The target is an Fe2OG dioxygenase domain-containing protein from the Alteromonas/Salinimonas group.

Target sequence: MKNFWNKDLNFDEIKSNFAKDGKVRVNKVLDFEFAALSFQALNERVEFDTAMFVDGKNAVMSKKEWTELEDTQRQQIYFNLMENAAMGNGFSYGRKYITAEEKDPFLLNFYKIVNSKELLDVVSNITGINDINYASMQATKYIPGQFLTRHRDDVQSEGRKLAYVFNLSPEWHPDWGGLLQFFKEDGETLESWTPSFNTLSLFDVKHIHSVTYLTPFAKKPRYALTGWFGTR

Starting minibinder sequence: MSERERERMYEELVLILAKHLVRLLETDDEEERERILDRLDREKEELLERYPGVMSDEEIEEIIQRQVRRVEEVEAN

A model of the two together, with the target as the first chain:
Amino acid sequence: MKNFWNKDLNFDEIKSNFAKDGKVRVNKVLDFEFAALSFQALNERVEFDTAMFVDGKNAVMSKKEWTELEDTQRQQIYFNLMENAAMGNGFSYGRKYITAEEKDPFLLNFYKIVNSKELLDVVSNITGINDINYASMQATKYIPGQFLTRHRDDVQSEGRKLAYVFNLSPEWHPDWGGLLQFFKEDGETLESWTPSFNTLSLFDVKHIHSVTYLTPFAKKPRYALTGWFGTR
Amino acid sequence: MSERERERMYEELVLILAKHLVRLLETDDEEERERILDRLDREKEELLERYPGVMSDEEIEEIIQRQVRRVEEVEAN
Repeated sequence: MKNFWNKDLNFDEIKSNFAKDGKVRVNKVLDFEFAALSFQALNERVEFDTAMFVDGKNAVMSKKEWTELEDTQRQQIYFNLMENAAMGNGFSYGRKYITAEEKDPFLLNFYKIVNSKELLDVVSNITGINDINYASMQATKYIPGQFLTRHRDDVQSEGRKLAYVFNLSPEWHPDWGGLLQFFKEDGETLESWTPSFNTLSLFDVKHIHSVTYLTPFAKKPRYALTGWFGTR
Repeated sequence: MSERERERMYEELVLILAKHLVRLLETDDEEERERILDRLDREKEELLERYPGVMSDEEIEEIIQRQVRRVEEVEAN
């Protein structure tokens, strides 16, 4: 826990803000030097698979699998992704699950911290959910043309309570896309959060949300360390 | 005003350091390591030119040593 949180964080304020509607955005959340190293680990050391919704199914393709496809096969996948997205469905983004078996020392260290009793107790306190006892984690990467359409994260079999996103992309411009958007039940946009470097998004899994399409003029990938806190 | 400028310089310096320190971990080749260190020195000098007089040499060195220690501690575990 030493050198994880920004020393200037006001946890009472974070708690108060979460209580308003079950979500909070926390600027300058990590110690800056720790955040910078976490970003560089994502940018330099992680090999991402592409998670996508294709032919009515969730699929994962490695970089090798993608490059070994025929051109017509890649075109058909792209077309299917766009057709589904036009109907409000599906996703395409870079993903690597992080578990206790992780070999990269920076990612394993982050995983151990979010699963520590001290960290889980902080999350329980700021959200008022008393029995948070695990965190899942994945690294994510969005590049131009990638997106995640509106959905909820409430997978009951996994005991998810909260979604978290540590945003780790320096100098993100909001017009590049990749915004975390929240919606009402009727589909109206409630809020749109820029994934600014070293900002935490923490929200109840009941919230309908998306990651907006990364535009062709986005100059950098959108990186995050993300996952769920819950009870098991 | 100078507090904002100091904060910007600090953040730029830390990102430059993190980049090159992580890259040093990617290679055991001594020639490549020297090229990485040379690039780090150039980027640091360019930063100093953009922010003349904003930080002392002692402050900059303290930040460098702190980052090196963080990387070494992660590798040791």

All structures and effects on binding described here come from computational prediction, not from measurement.

It seems that A18I, placed in helix 1 of the starting binder, is unfavorable to predicted binding. Alanine rests against target A36, L37 and Q40, and isoleucine reaches nothing new. Meanwhile binder Y10, K19 and V22 lose their packing against target F32, Q40 and E44, respectively. The larger side chain probably props the helix away from the surface. The starting design remains the baseline, the best so far, on which the next mutant is built.

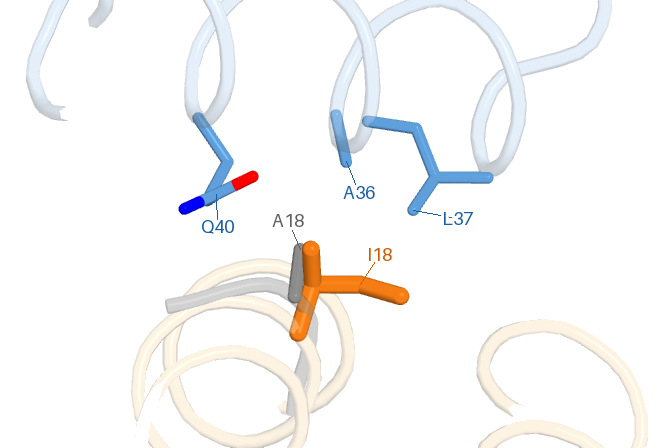
A18I is shown with the old side chain in gray, the new one in orange, and target A36, L37 and Q40 in blue. Only one of the repeated predictions is pictured each time, with dashes for its possible hydrogen bonds; only those that persist from model to model count as bonds in the text.

With Y10K, the binder is predicted to grip the target worse. This helix 1 tyrosine lies against target F32 and E33 and hydrogen-bonds to E33. Lysine makes no lasting contact despite its complementary charge, and binder R70 also loses its salt bridge to E33. A flexible cation apparently cannot replace the ring and hydroxyl, so Y10 stays.

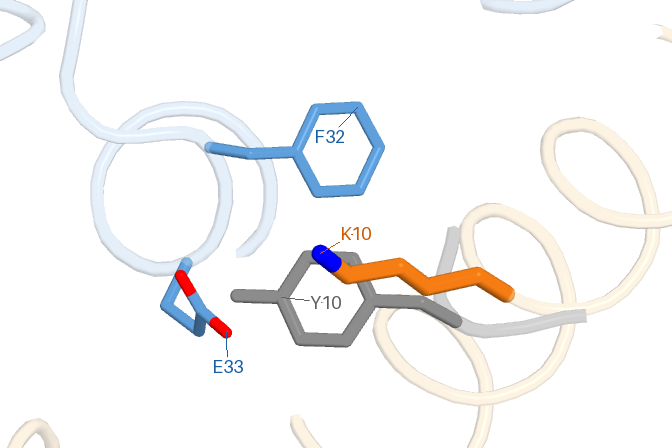
Y10K is shown beside target F32 and E33.

Computed affinity following A18R turns out far lower. The mutant cannot be placed reliably on the target, so its contacts cannot be read. A reasonable inference, consistent with isoleucine, is that the space alanine occupies has little room for more. The swap is dropped.

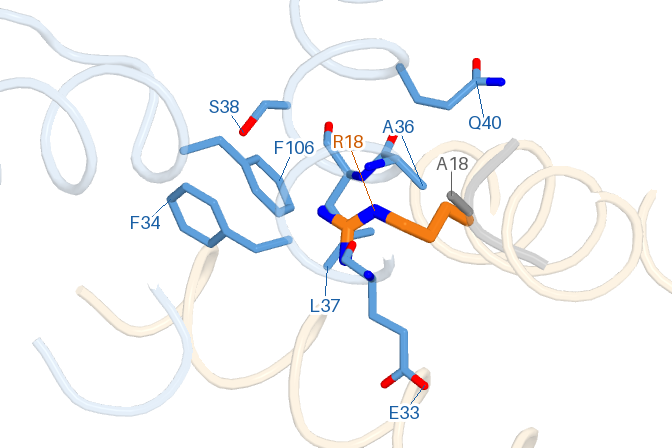
A18R is overlaid on the baseline pose, among target residues including A36, L37 and Q40.

With E75F, the modelled hold of the binder on the target tightens. Near the end of helix 3, glutamate only grazes target P105, whereas phenylalanine settles against both P105 and R45. An aromatic ring suits proline's nonpolar surface and arginine's long side chain, which plausibly outweighs some packing lost at binder K19, V22 and L25. This mutant becomes the baseline.

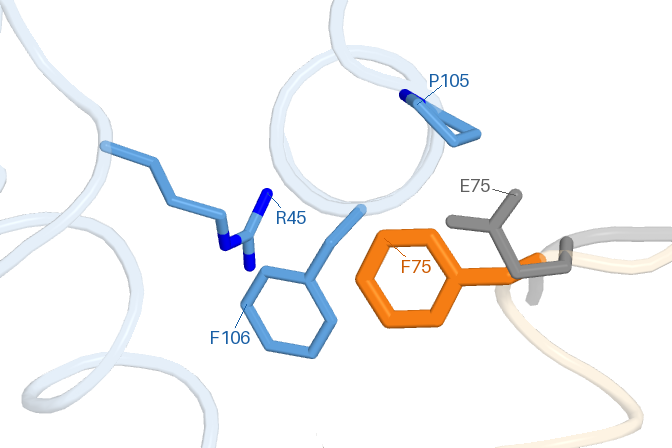
E75F is shown with target R45, P105 and F106.

Engineered into the baseline, L15F leaves predicted binding about the same. In helix 1, leucine meets target F32, A36 and P170, and phenylalanine extends that reach to F39 and F197. The added contacts bring no clear gain, so the swap is not kept here.

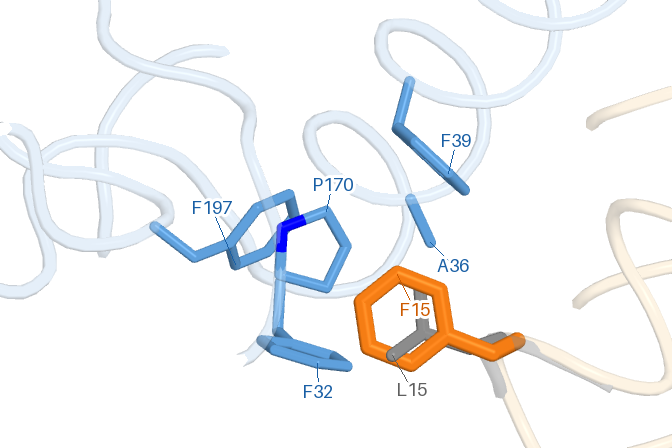
L15F is shown among target F32, A36, F39, P170 and F197.

It seems that L15F, E26Q and V74G together are inconsequential for computed binding. F15 again spreads over the wider hydrophobic patch. Binder position 26, also in helix 1, only brushes target R45, whether charged or neutral. In helix 3, glycine gives up valine's packing against target F106. The effects may cancel or may each be small, and the baseline stands.

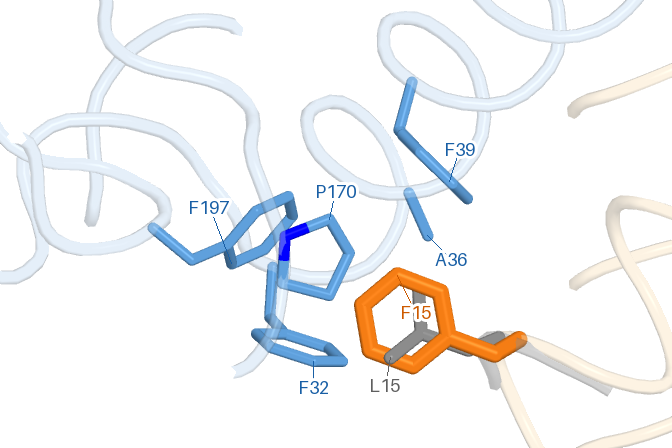
L15F from this combination is shown with target F32, A36, F39, P170 and F197.

With L15F, E26Q and Q67M, the binder is expected to grip the target better. F15 and Q26 behave as before. In helix 3, methionine keeps glutamine's contact with target E33 and adds L37, a natural partner for a flexible nonpolar chain. That may contribute, but Q67M is not tested alone, so the credit belongs to the combination. All three swaps join E75F in the baseline.

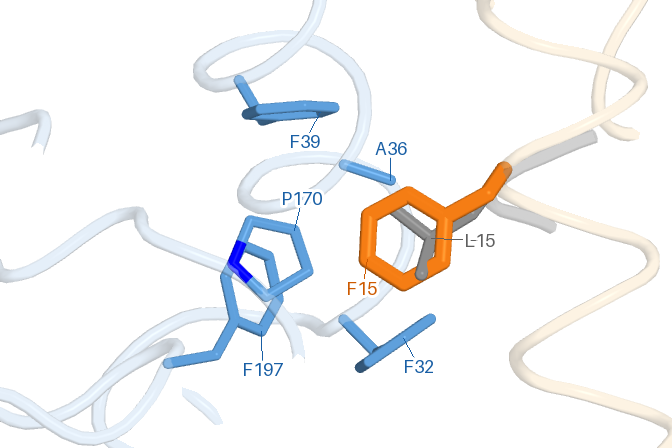
L15F is shown in this mutant near target F32, A36, F39, P170 and F197.

Predicted affinity following M55L is essentially unchanged. The position lies in a binder loop, where neither methionine nor leucine makes sustained contact with the target. M55 is retained.

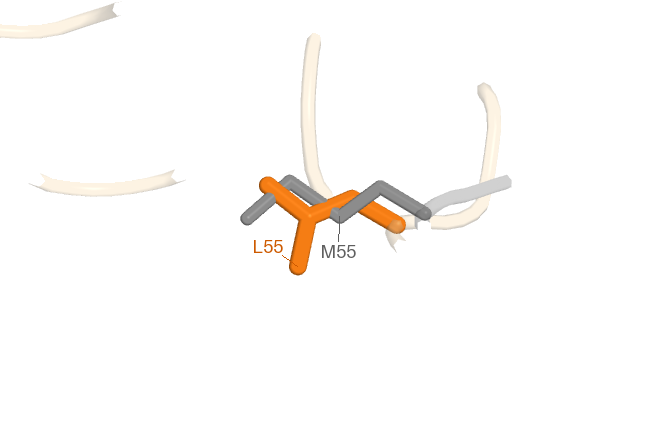
M55L is shown with no target residue near enough to draw.

With A18L, R70P and V74L, the binder's computed hold loosens sharply. L18 adds contact with target Q40, and L74 with target L37. However, P70 loses arginine's salt bridges to target D31 and E33 and its packing against N3 and E33. The bridge from binder R23 to target E44 goes too. Proline may distort helix 3, and leucine may crowd position 18, but these causes cannot be separated. None of the swaps is kept.

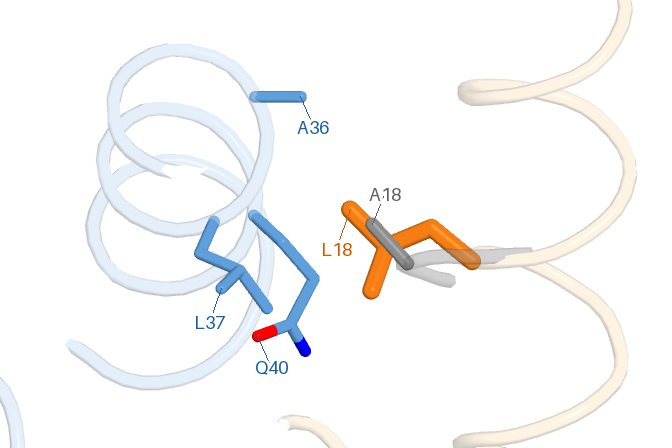
A18L is shown with target A36, L37 and Q40.

Engineered into the baseline, E7Y, V14R and R66N greatly loosen predicted binding. In helix 1, Y7 forfeits glutamate's salt bridge to target K28, while R14 keeps valine's contacts with target F32 and E33 and adds a bridge to E33. In helix 3, N66 loses arginine's bridge to that same residue. Binder Y10 also loses its packing and hydrogen bond, perhaps displaced by R14 one turn away. The new charge pair apparently cannot repay these losses, and the mutant is discarded.

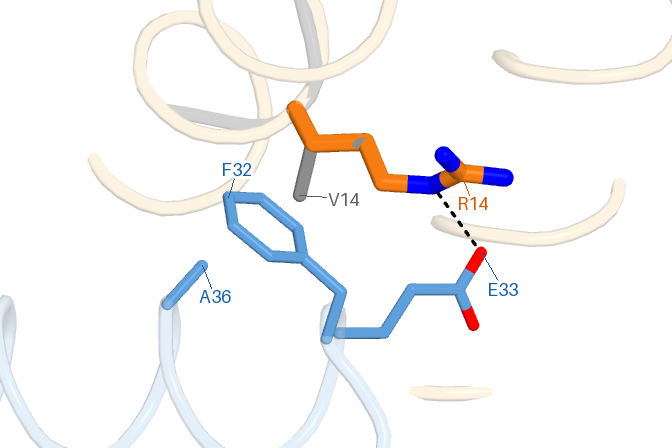
V14R is shown with target F32, E33 and A36.

V22S seems to matter little for modelled binding. Valine in helix 1 leans on target Q40, while serine only skims L37, Q40 and R45. Binder K19, Q26 and V71 gain packing against target Q40, R45 and L37, respectively, which may compensate. The baseline keeps valine.

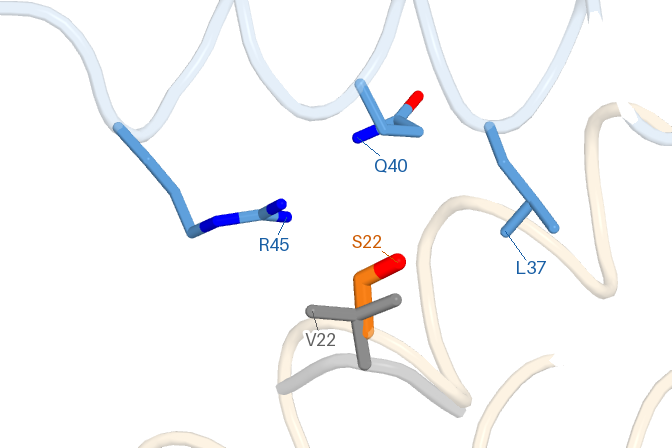
V22S is shown with target L37, Q40 and R45.

With V68A, the binder is predicted to grip the target about the same. Although this helix 3 position neighbors M67, neither side chain steadily engages the target. The swap is not carried forward.

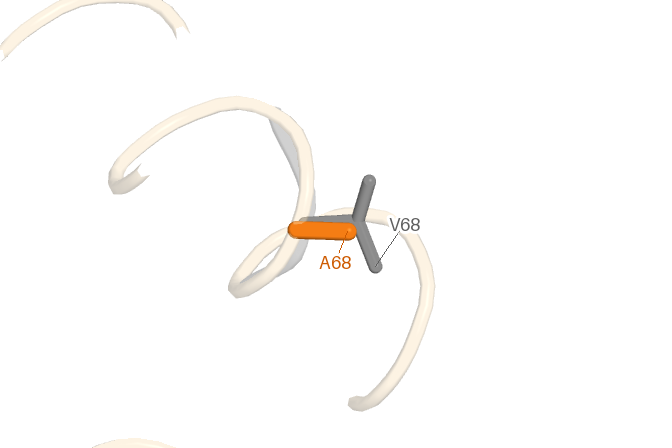
V68A is shown without target residues, as none lies close by.

Computed affinity following E34Q, V74G and N77Q turns out much the same. Binder position 34, in helix 2, has no stable target partner before or after. G74 again gives up packing against target F106, and Q77 at the binder's tip gains only a glancing contact with target P105. The baseline is unaltered.

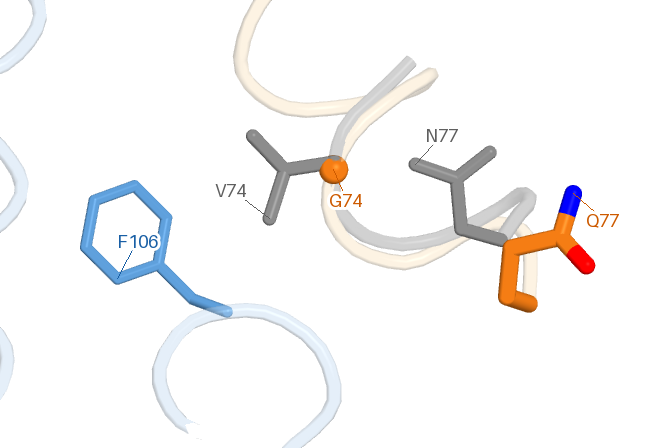
V74G and N77Q are shown with target F106.

With V74G alone, the predicted hold is about unchanged. Valine's contact with target F106 gives way to a faint touch on P105 and F106. Isolating the swap suggests that this packing contributes little, though with nothing gained, V74 stays.

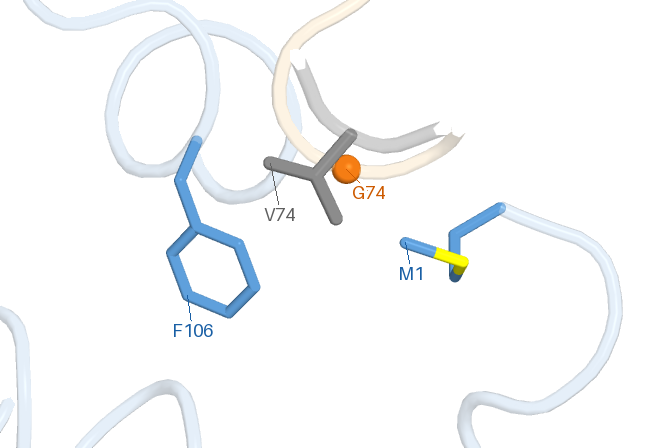
V74G is shown with target M1 and F106.

Introduced into the baseline, E11W, R23M and R66Q are predicted to weaken binding severely. In helix 1, tryptophan meets only target F32, as glutamate does, and M23 loses the salt bridge to target E44. Q66 loses the bridge to target E33, and binder Y10 and R70 stop packing against that residue. Lost charge pairing is a likely cause, although no single swap can be blamed. All three are set aside.

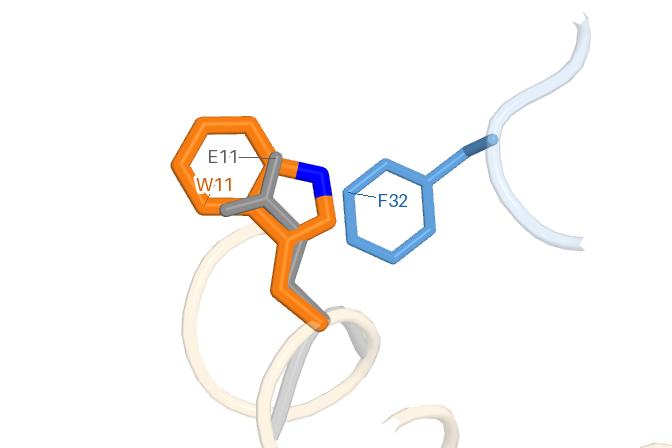
E11W is shown beside target F32.

It seems that M9F is inconsequential for predicted binding. Despite sitting beside Y10 in binder helix 1, neither methionine nor phenylalanine forms a persistent target contact. M9 stays.

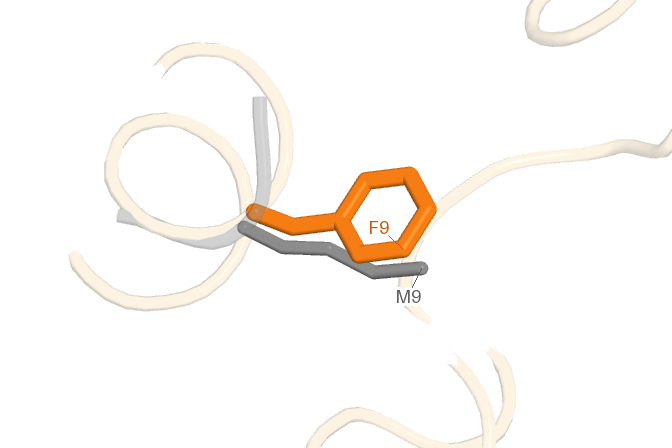
M9F is shown with no target residue within drawing range.

The best design overall carries L15F, E26Q, Q67M and E75F. It is predicted to bind far better than the starting design, and its interface is modelled with confidence.

Final sequence: MSERERERMYEELVFILAKHLVRLLQTDDEEERERILDRLDREKEELLERYPGVMSDEEIEEIIQRMVRRVEEVFAN

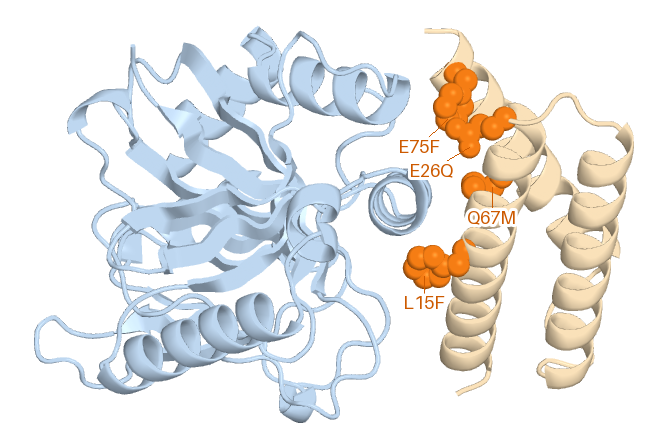
The final complex is shown with the target in pale blue, the binder in pale orange, and the side chains that differ from the start as orange spheres.

The predictions favor a binder that presents nonpolar side chains, backed by complementary charges, along helices 1 and 3. The clearest gain is an aromatic ring at binder position 75, against target R45 and P105. Tyrosine at position 10 supplies packing and a hydrogen bond around target F32 and E33, with V14 alongside. Position 18 appears to need a small residue against target A36 and L37. Binder F15, in the patch around target F39 and F197, and M67, against target L37, are favored as a set with Q26.

The favored charge pattern pairs binder R66 and R70 with target E33, R70 also with target D31, binder R23 with target E44, and binder E7 with target K28. These binder residues are swapped only in combinations, so their individual worth is uncertain. Binder positions 9, 22, 55, 68 and 74 tolerate the swaps tried. The predictions argue against bulk at position 18, lysine at position 10, and combinations that strip the salt bridges or put proline into helix 3.